# Editing an antibody Fv against a DJ-1/PfpI family protein

The target, a DJ-1/PfpI family protein from Gammaproteobacteria: MKKVILFLCQGLEEYEASAFTDAIGWTTTYGMEPVELVTVGLRKKVKCAWNFTIEPEYQLDEIDGDSFDAIAIPGGMSRAGFYEDAFDERLVSLIRKFNNQNKIIASVCVGALPVAKSGALCE

The starting Fv, numbered sequentially along its heavy (H:) and light (L:) chains, with target residues left unprefixed below: VH: EVQLVESGGGLVQPGGSLRLSCATSGYTFSTGWIHWMRQAPGKGLEWVAGIDPLDNLKSHNQRFMDRFTISVDKSTSTAYMQMNSLRAEDTAVYYCARRVYIESDDNSYNVIVWGQGTLVTVSS VL: DIQMTQSPSSLSASVGDRVTITCRASQDILNFLNWYQQKPGKAPKLLIYYADRLASGVPSRFSGSGSGTDYTLTISSLQPEDFATYYCQQHILIAWTFGQGTKVEIK

Co-folded model of the target and the binder:
């Protein structure tokens, strides 16, 4: 079973996160290897762009990234605090580690910004 | 072949200091955390600390406060644990371990490799 | 941190018996659970990873199951070489934690 971090930045757009959850649900349903999403964030409560408040299952600084196969990063809105979380050095460092381990890094829209800062796109 | 070899154990007096080494080979040193565990005679396994050689990020079991500190030397592919202010209850076999990622067609790559352990005895 | 509680702490069994060991986490660990076997004087040996995946070279009589906070190691037909101490371990957090261990003894 593949284990995926769904990274929940402050100010994320709810639709972008649900795109990852729905896509994974359908791959599991149609006989592909099951995938488990684990939600991870920098805040106990994440205020999304459009009225949802969500609680990540785990905090970034406690999670063992070595136990995961992939990281998925939805985009969000700068005025809602997205860039503060997206450019956090701990997130960027985790993405760099995934790149060095040849793991999967997926992003949507401005969720690519921490990926770019990590240096992963230079390869 | 991936190997971890602990060394530096021995007999030490209470209040003394000791530095353990974890020499690694057969795998890229900077890929993944190196963890230290201990096991007192007749007791269970206890996590002590971990270090990620890539960015020198560290995590310590707060039970030991600041008595044990960890480091790495990338040039020798070796992790270290400096143990200070040793007490009798620190007597244990100390292990290092790490996750190894072996990529294959079916992604069977989540192996934990342990060293053989090194004995630390703290007594007068 | 996450506390891991194993049960029983010890058991006596005969060759051929079915043995079941349980492990409870203080919070949902999402199947990030290893099982180890340890014999005296040896390092722990990985048996099961991600709750139910058999490690390479481990006999098929070993199996893992469970989810959420409750996990089980089963030995379907105990063999003489299976008398050992077994540990569960969560690895969802960097700060690994282990169960107290379960010693499996010959009856």
């Amino acid at each position: 079973m593949k284990k995926v971090i769904l990274f929940l930045c402050q100010g994320l757009e709810e639709y972008e996160a649900s795109a990852f959850t729905d896509a994974i649900g359908w791959t599991t349903t149609y006989g592909m290897e099951p995938v488990e999403l684990v939600t991870v964030g920098l805040r106990k409560k994440v205020k999304c762009a459009w009225n949802f408040t969500i609680e990540p299952e785990y905090q970034l600084d406690e999670i063992d990234g070595d136990s995961f196969d992939a990281i998925a990063i939805p985009g969000g809105m700068s005025r809602a605090g997205f860039y503060e979380d997206a450019f956090d050095e701990r997130l960027v460092s985790l993405i760099r580690k995934f790149n060095n381990q040849n793991k999967i890094i997926a992003s949507v829209c401005v969720g690519a910004l921490p990926v770019a800062k990590s240096g992963a796109l230079c390869e | 072949e991936v190997q971890l070899v602990e060394s530096g154990g021995g007999l030490v007096q209470p209040g003394g200091s000791l530095r353990l080494s974890c020499a690694t080979s057969g795998y890229t040193f900077s890929t993944g955390w190196i963890h230290w565990m201990r096991q007192a005679p007749g007791k269970g396994l206890e996590w002590v600390a971990g270090i990620d050689p890539l960015d020198n990020l560290k995590s310590h079991n707060q039970r030991f406060m600041d008595r044990f500190t960890i480091s790495v030397d990338k040039s020798t592919s070796t992790a270290y644990m400096q143990m200070n202010s040793l007490r009798a209850e620190d007597t244990a076999v100390y292990y290092c371990a790490r996750r190894v990622y072996i990529e294959s067609d079916d992604n069977s790559y989540n192996v934990i490799v342990w060293g053989q352990g090194t004995l630390v005895t703290v007594s007068s | 941190d996450i506390q891991m509680t194993q049960s029983p702490s010890s058991l006596s069994a005969s060759v051929g018996d079915r043995v079941t060991i349980t492990c409870r986490a203080s919070q949902d660990i999402l199947n990030f659970l290893n099982w180890y076997q340890q014999k005296p004087g040896k390092a722990p040996k990985l048996l099961i990873y991600y709750a139910d995946r058999l490690a390479s070279g481990v006999p098929s009589r070993f199996s893992g199951s469970g989810s959420g906070t409750d996990y089980t190691l089963t030995i379907s037909s105990l063999q003489p070489e299976d008398f050992a101490t077994y540990y569960c371990q969560q690895h969802i957090l960097i700060a690994w934690t282990f169960g107290q261990g379960t010693k499996v003894e010959i009856k």

All structures and binding effects here are predictions from computer-generated interfaces, not measurements.

## Trial 1: L:Asn31 to Phe and L:Ile94 to Tyr

L:Asn31 in CDR-L1 grazes Lys3 and Glu36. L:Ile94 in CDR-L3 lies against Glu62, Ile63 and Asp64, with a backbone hydrogen bond to Glu62. These edits are expected to weaken binding sharply relative to the starting design, our reference. No reliable complex emerges, so crowding by either ring is only a guess.

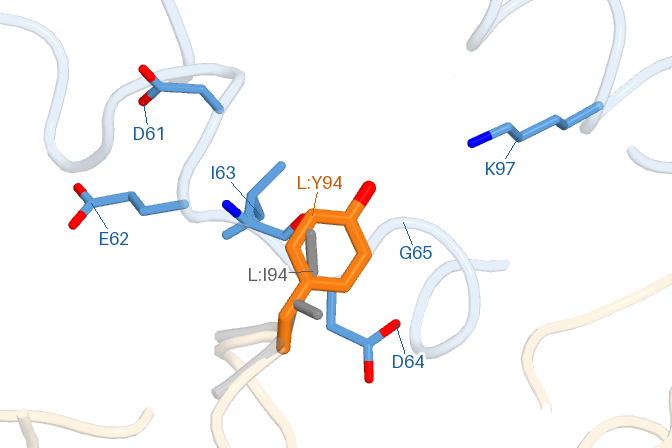
L:Ile94 to Tyr near Glu62, Ile63 and Asp64, with the old side chain gray, the new one orange and target residues blue. Only one of the repeated predictions is pictured each time, with dashes for its possible hydrogen bonds; the text counts only contacts that most of the models share.

## Trial 2: H:Leu54 to Phe and L:Trp96 to Met

H:Leu54 in CDR-H2 rests on Lys97, and L:Trp96 in CDR-L3 hydrogen-bonds to Asp64. If both edits are introduced, binding is predicted to improve, and this design becomes the reference. H:Phe54 spreads across Arg96, Lys97 and Asn100, while L:Met96 makes no lasting contact. Broader coverage of this helix may outweigh the losses, which include the salt bridge from H:Asp55 to Lys97.

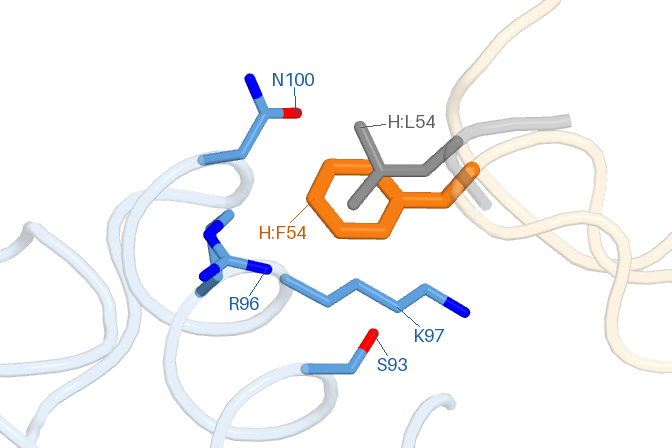
H:Leu54 to Phe, with Ser93, Arg96, Lys97 and Asn100.

## Trial 3: H:Arg99 to Tyr and L:Phe32 to Asp

H:Arg99 in CDR-H3 forms a salt bridge with Asp64, leans on Asp66 and hydrogen-bonds to Ser67. L:Phe32 in CDR-L1 contacts Lys3, Ser67 and Phe68. The computed outcome is a large loss of binding, with no dependable placement on the target. Removing a positive charge and adding a negative one probably suits this acidic region poorly.

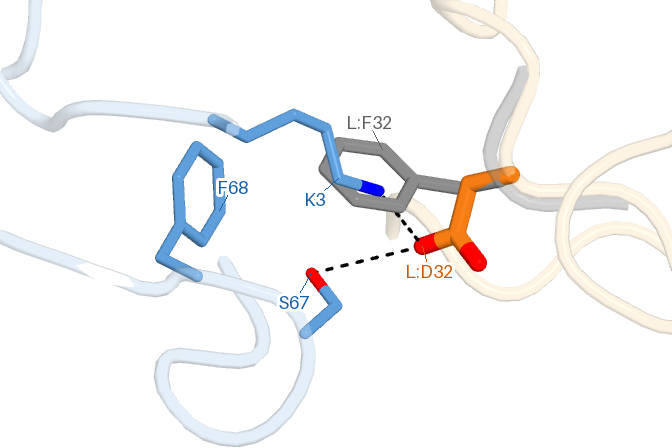
L:Phe32 to Asp, with Lys3, Ser67 and Phe68.

## Trial 4: H:Gly32 to Tyr and L:Tyr50 to Trp

H:Gly32 in CDR-H1 only brushes Asp66, Lys97 and Gln101, while L:Tyr50 in CDR-L2 rests on Met1 and Lys3. The prediction is a gain of affinity, and both edits join the reference. H:Tyr32 settles against Asp66 and Gln101, plausibly filling space that glycine leaves empty. L:Trp50 keeps the Lys3 contact, and L:Phe32 regains contact with Val38.

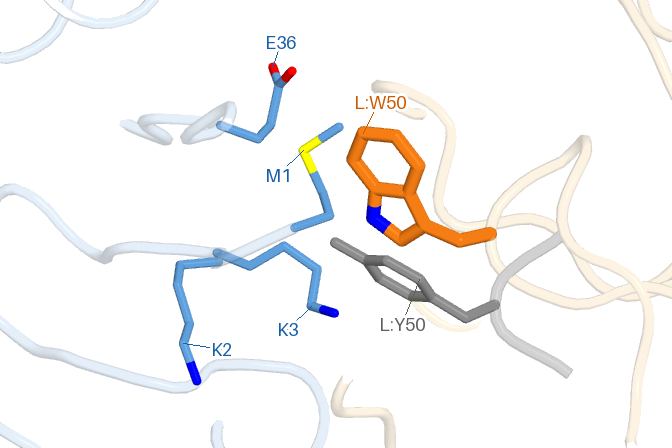
L:Tyr50 to Trp, with Met1, Lys2, Lys3 and Glu36.

## Trial 5: H:Arg99 to Gly and L:Phe32 to Leu

H:Arg99 engages Asp64, Asp66 and Ser67, and L:Phe32 covers Lys3, Val38, Ser67 and Phe68. Under these edits, predicted affinity goes down. Glycine holds no contact, and leucine misses Val38. The binder shifts, gaining contacts further along CDR-H3 but losing those of H:Tyr32 and H:Trp33 with Asp66, which suggests that the replaced side chains help seat it.

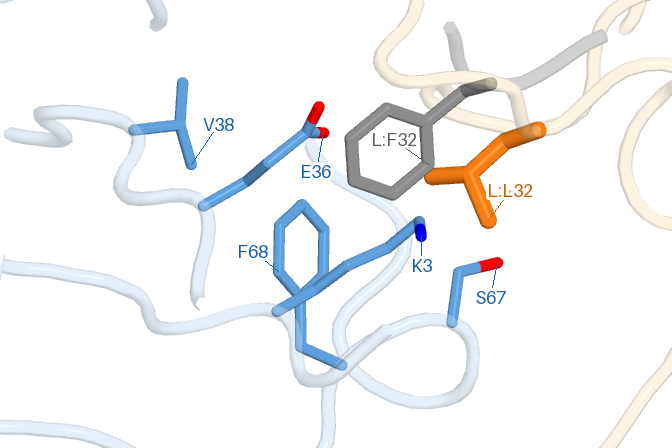
L:Phe32 to Leu, with Lys3, Val38, Ser67 and Phe68.

## Trial 6: H:Arg99 to Ser and L:Ile94 to Ser

H:Arg99 pairs with Asp64, and L:Ile94 lies along Glu62 to Asp64. These edits are expected to weaken binding greatly. H:Ser99 scarcely reaches Asp66. L:Ser94 adds a hydrogen bond to the Glu62 backbone but no longer packs against Glu62 or Ile63. That bond seems poor compensation for the lost packing and salt bridge.

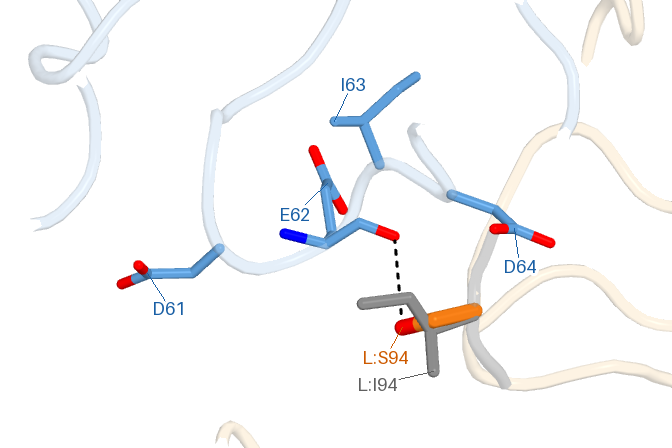
L:Ile94 to Ser, with Asp61, Glu62, Ile63 and Asp64.

## Trial 7: L:Phe32 to Tyr and L:Arg53 to Phe

L:Phe32 sits against Lys3, Val38, Ser67 and Phe68, while L:Arg53 in CDR-L2 grazes Met1. If both edits are made, modelled binding weakens severely. L:Tyr32 loses Val38, and L:Phe53 finds no stable partner. The added hydroxyl may fit poorly in a partly nonpolar site, though these modest contact changes hardly explain so large a drop.

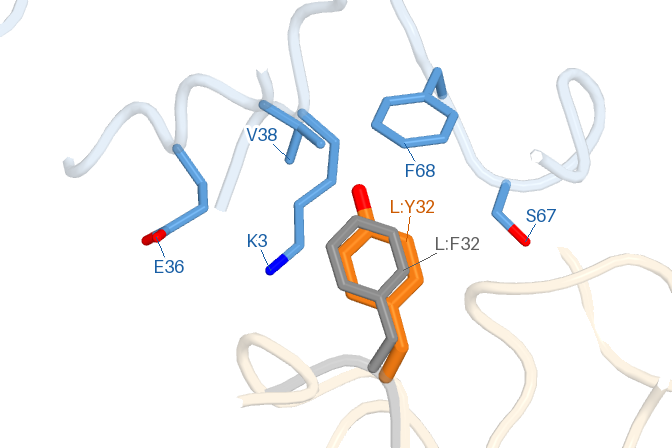
L:Phe32 to Tyr, with Lys3, Val38, Ser67 and Phe68.

## Trial 8: H:Thr31 to Glu and L:Ile29 to Arg

H:Thr31 in CDR-H1 rests on Gln101 and hydrogen-bonds to it through the backbone. L:Ile29 in CDR-L1 just reaches Tyr58. The predicted outcome is a large loss of binding. H:Glu31 adds a backbone bond to Lys97 but gives up packing on Gln101. L:Arg29 bonds to Tyr58, while L:Asp28 stops doing so. Position 29 usually points inward to support its loop, so arginine may disturb CDR-L1.

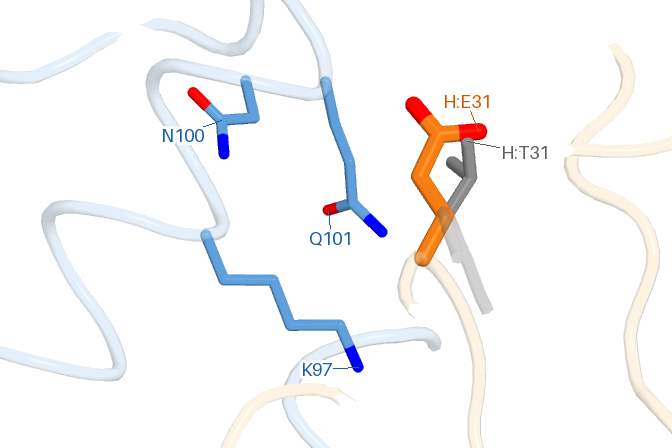
H:Thr31 to Glu, with Lys97, Asn100 and Gln101.

## Trial 9: L:Trp50 to Tyr and L:His91 to Asp

L:Trp50 lies on Lys3, and L:His91 in CDR-L3 hydrogen-bonds to Ser67 through both backbone and side chain. The prediction is a loss of affinity. L:Tyr50 adds contacts with Met1 and Glu36, but L:Asp91 keeps only the backbone bond. Losing the side-chain bond and bringing negative charge toward an acidic loop may be the cost.

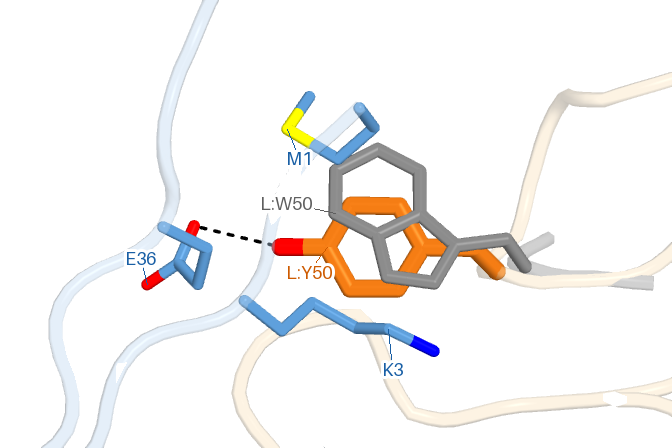
L:Trp50 to Tyr, with Met1, Lys3 and Glu36.

## Trial 10: H:Asp55 to Asn and L:Ile29 to Trp

H:Asp55 in CDR-H2 hydrogen-bonds to Ser93, and L:Ile29 skims Tyr58. Under this pair, computed affinity falls steeply, and no trustworthy complex forms. Bulky tryptophan may distort CDR-L1, as suspected for arginine, but removing a negative charge near Lys97 could also matter.

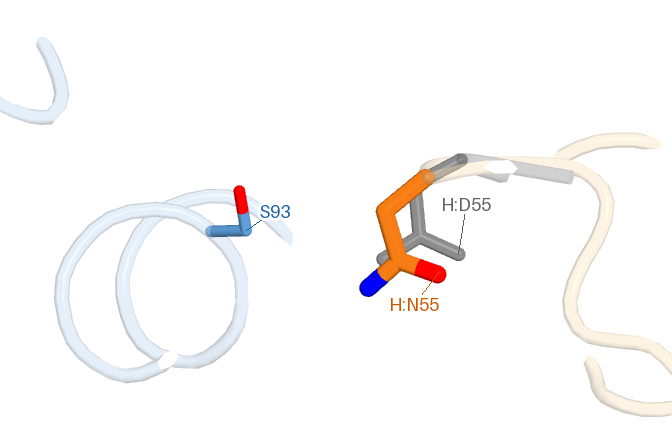
H:Asp55 to Asn, with Ser93.

## Trial 11: H:Ser108 to Lys and L:Arg53 to Phe

H:Ser108 in CDR-H3 grazes Met1 and Lys2, and L:Arg53 grazes Met1. These edits are expected to leave binding about as is, so neither is kept. H:Lys108 only brushes Lys2, while L:Phe53 rests on Met1. This edge appears tolerant, which casts suspicion on L:Tyr32 in trial 7.

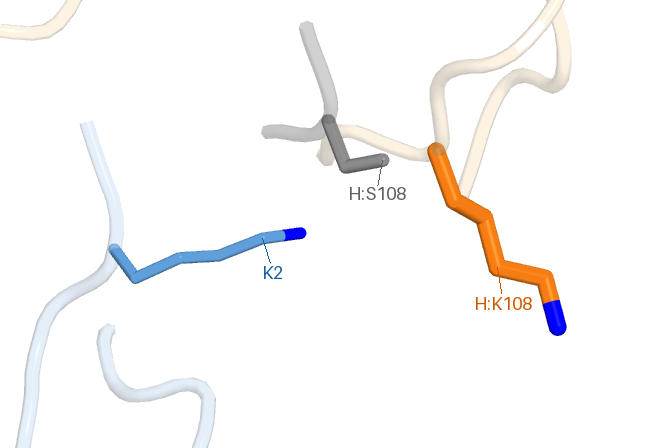
H:Ser108 to Lys, with Lys2.

## Trial 12: L:Leu30 to Tyr and L:Ile94 to Leu

L:Leu30 in CDR-L1 contacts Glu36 and Val38, and L:Ile94 follows Glu62 to Asp64. If both edits are introduced, predicted binding stays about the same, and the reference stands. L:Leu94 reproduces the isoleucine contacts, as might be expected of a similar side chain. L:Tyr30 adds hydrogen bonds to Lys3 and Glu57, yet the pair brings no net benefit.

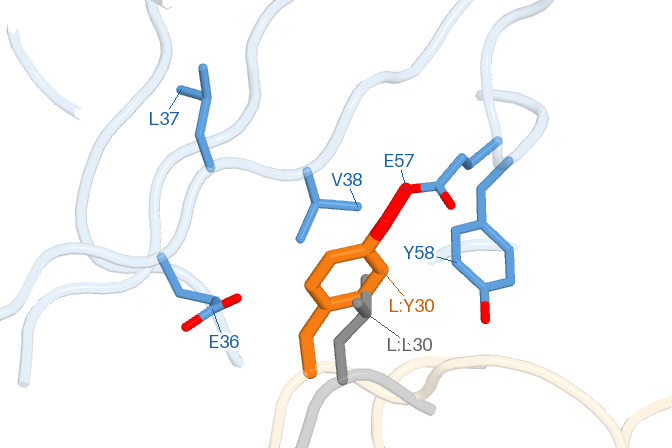
L:Leu30 to Tyr, with Glu36, Val38, Glu57 and Tyr58.

## Trial 13: H:Arg99 to Lys and L:His91 to Arg

H:Arg99 and L:His91 both hydrogen-bond to Ser67, and the arginine also reaches Asp64 and Asp66. The modelled outcome is a loss of binding. H:Lys99 misses the Asp64 salt bridge, and L:Arg91 retains only its backbone bond. Side-chain geometry seems to matter here as well as charge.

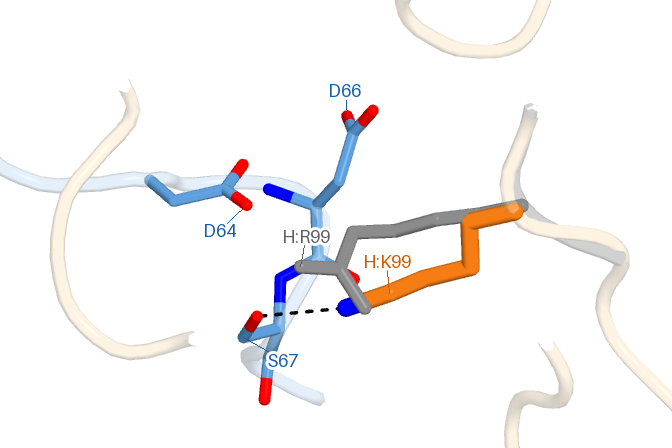
H:Arg99 to Lys, with Asp64, Asp66 and Ser67.

## Trial 14: H:Arg99 to Lys and L:Asp28 to Gly

H:Arg99 spans Asp64, Asp66 and Ser67, while L:Asp28 in CDR-L1 makes a backbone hydrogen bond to Tyr58. The prediction is a loss of affinity. Lysine now forms the salt bridge but leaves Asp66. L:Gly28 keeps the backbone bond, although L:Gln27 loses its own bond to Tyr58. Lysine apparently cannot match the reach of arginine's broad, flat tip, and glycine may loosen its loop.

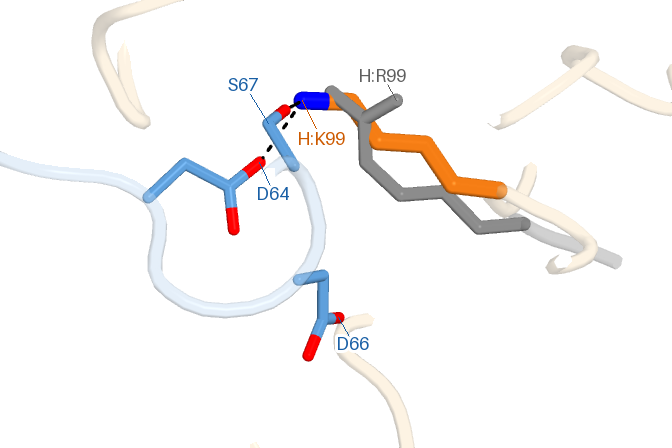
H:Arg99 to Lys, with Asp64, Asp66 and Ser67.

## Trial 15: H:Arg99 to Gly and L:Leu93 to Arg

H:Arg99 holds the Asp64 to Ser67 loop, and L:Leu93 in CDR-L3 rests on Tyr58 and Glu62. Under these edits, predicted affinity goes down. L:Arg93 keeps those contacts and adds a salt bridge to Glu62, but H:Gly99 engages nothing steadily. H:Val100 moves against Asp66 and Ser67, while H:Asn110 loses its bond to Asp66. The missing arginine is the likelier cause.

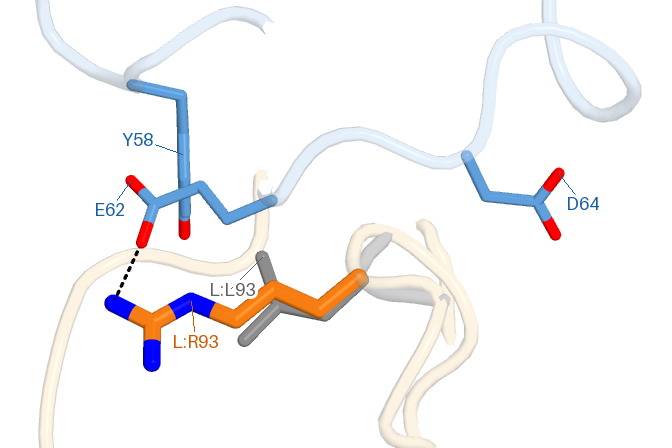
L:Leu93 to Arg, with Tyr58, Glu62 and Asp64.

## Trial 16: L:Trp50 to Phe and L:Ile92 to Trp

L:Trp50 contacts Lys3. L:Ile92 in CDR-L3 nestles against Tyr58 and Ile63, sharing a backbone hydrogen bond with Asp64. These edits are expected to weaken binding drastically, and the complex cannot be modelled with any certainty. Tryptophan may be too large for the isoleucine site, though the smaller ring at L:50 could contribute.

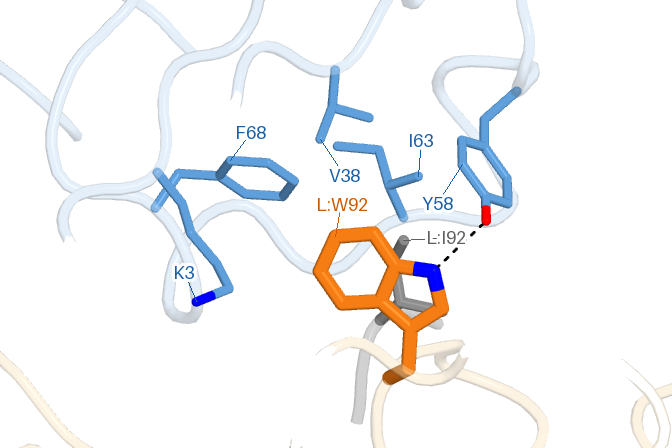
L:Ile92 to Trp, with Val38, Tyr58, Ile63 and Phe68.

## Trial 17: L:Leu30 to Asn and L:Met96 to Trp

L:Leu30 lies against Glu36 and Val38, while L:Met96 has no consistent partner. If both edits are introduced, binding is predicted to improve, giving a new reference. L:Asn30 keeps the packing and hydrogen-bonds to Glu36, Glu57 and Tyr58, and L:Trp96 restores the original bond to Asp64. Both plausibly suit these acidic surroundings as hydrogen-bond donors, although L:Asp28 now sits near the like-charged Glu57.

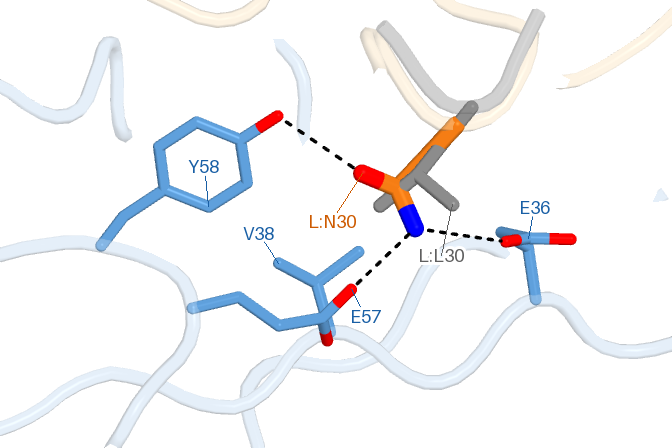
L:Leu30 to Asn, with Glu36, Val38, Glu57 and Tyr58.

## The resulting design

The trial 17 design is the best overall, with a confidently modelled interface and far stronger predicted binding than the start. It carries H:Gly32 to Tyr, H:Leu54 to Phe, L:Leu30 to Asn and L:Tyr50 to Trp.

Its sequence: VH: EVQLVESGGGLVQPGGSLRLSCATSGYTFSTYWIHWMRQAPGKGLEWVAGIDPFDNLKSHNQRFMDRFTISVDKSTSTAYMQMNSLRAEDTAVYYCARRVYIESDDNSYNVIVWGQGTLVTVSS VL: DIQMTQSPSSLSASVGDRVTITCRASQDINNFLNWYQQKPGKAPKLLIYWADRLASGVPSRFSGSGSGTDYTLTISSLQPEDFATYYCQQHILIAWTFGQGTKVEIK

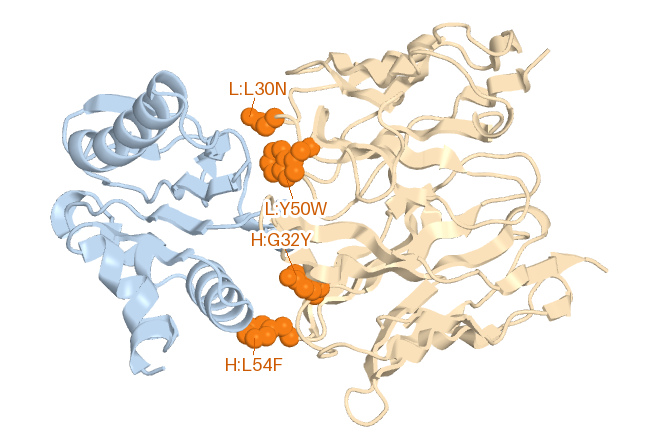
The final complex, with the target pale blue, the binder pale orange and side chains that differ from the start as orange spheres.

## What this target wants

Because edits came in pairs, preferences at single positions remain inferences. At the acidic stretch from Glu62 to Ser67, the predictions favor well-placed hydrogen-bond donors: H:Arg99, L:His91 and L:Trp96. Every design replacing H:Arg99, even with lysine, is predicted to bind less well.

Around Val38, Tyr58, Ile63 and Phe68, they favor nonpolar side chains of fitting size: L:Phe32, L:Ile92, and isoleucine or leucine at L:94. The neighboring Glu36 and Glu57 suit a small polar residue, L:Asn30.

They also favor aromatic rings over the target's long polar side chains: H:Phe54 on Arg96 and Lys97, H:Tyr32 on Gln101, and L:Trp50 on Lys3. H:Asp52 supplies a countercharge for Lys97.

The predictions argue against aspartate at L:32 or L:91, tyrosine at L:32, serine at L:94, and bulkier residues at L:29, L:92 or L:94. Extra contacts elsewhere do not appear to make up for disturbing this core.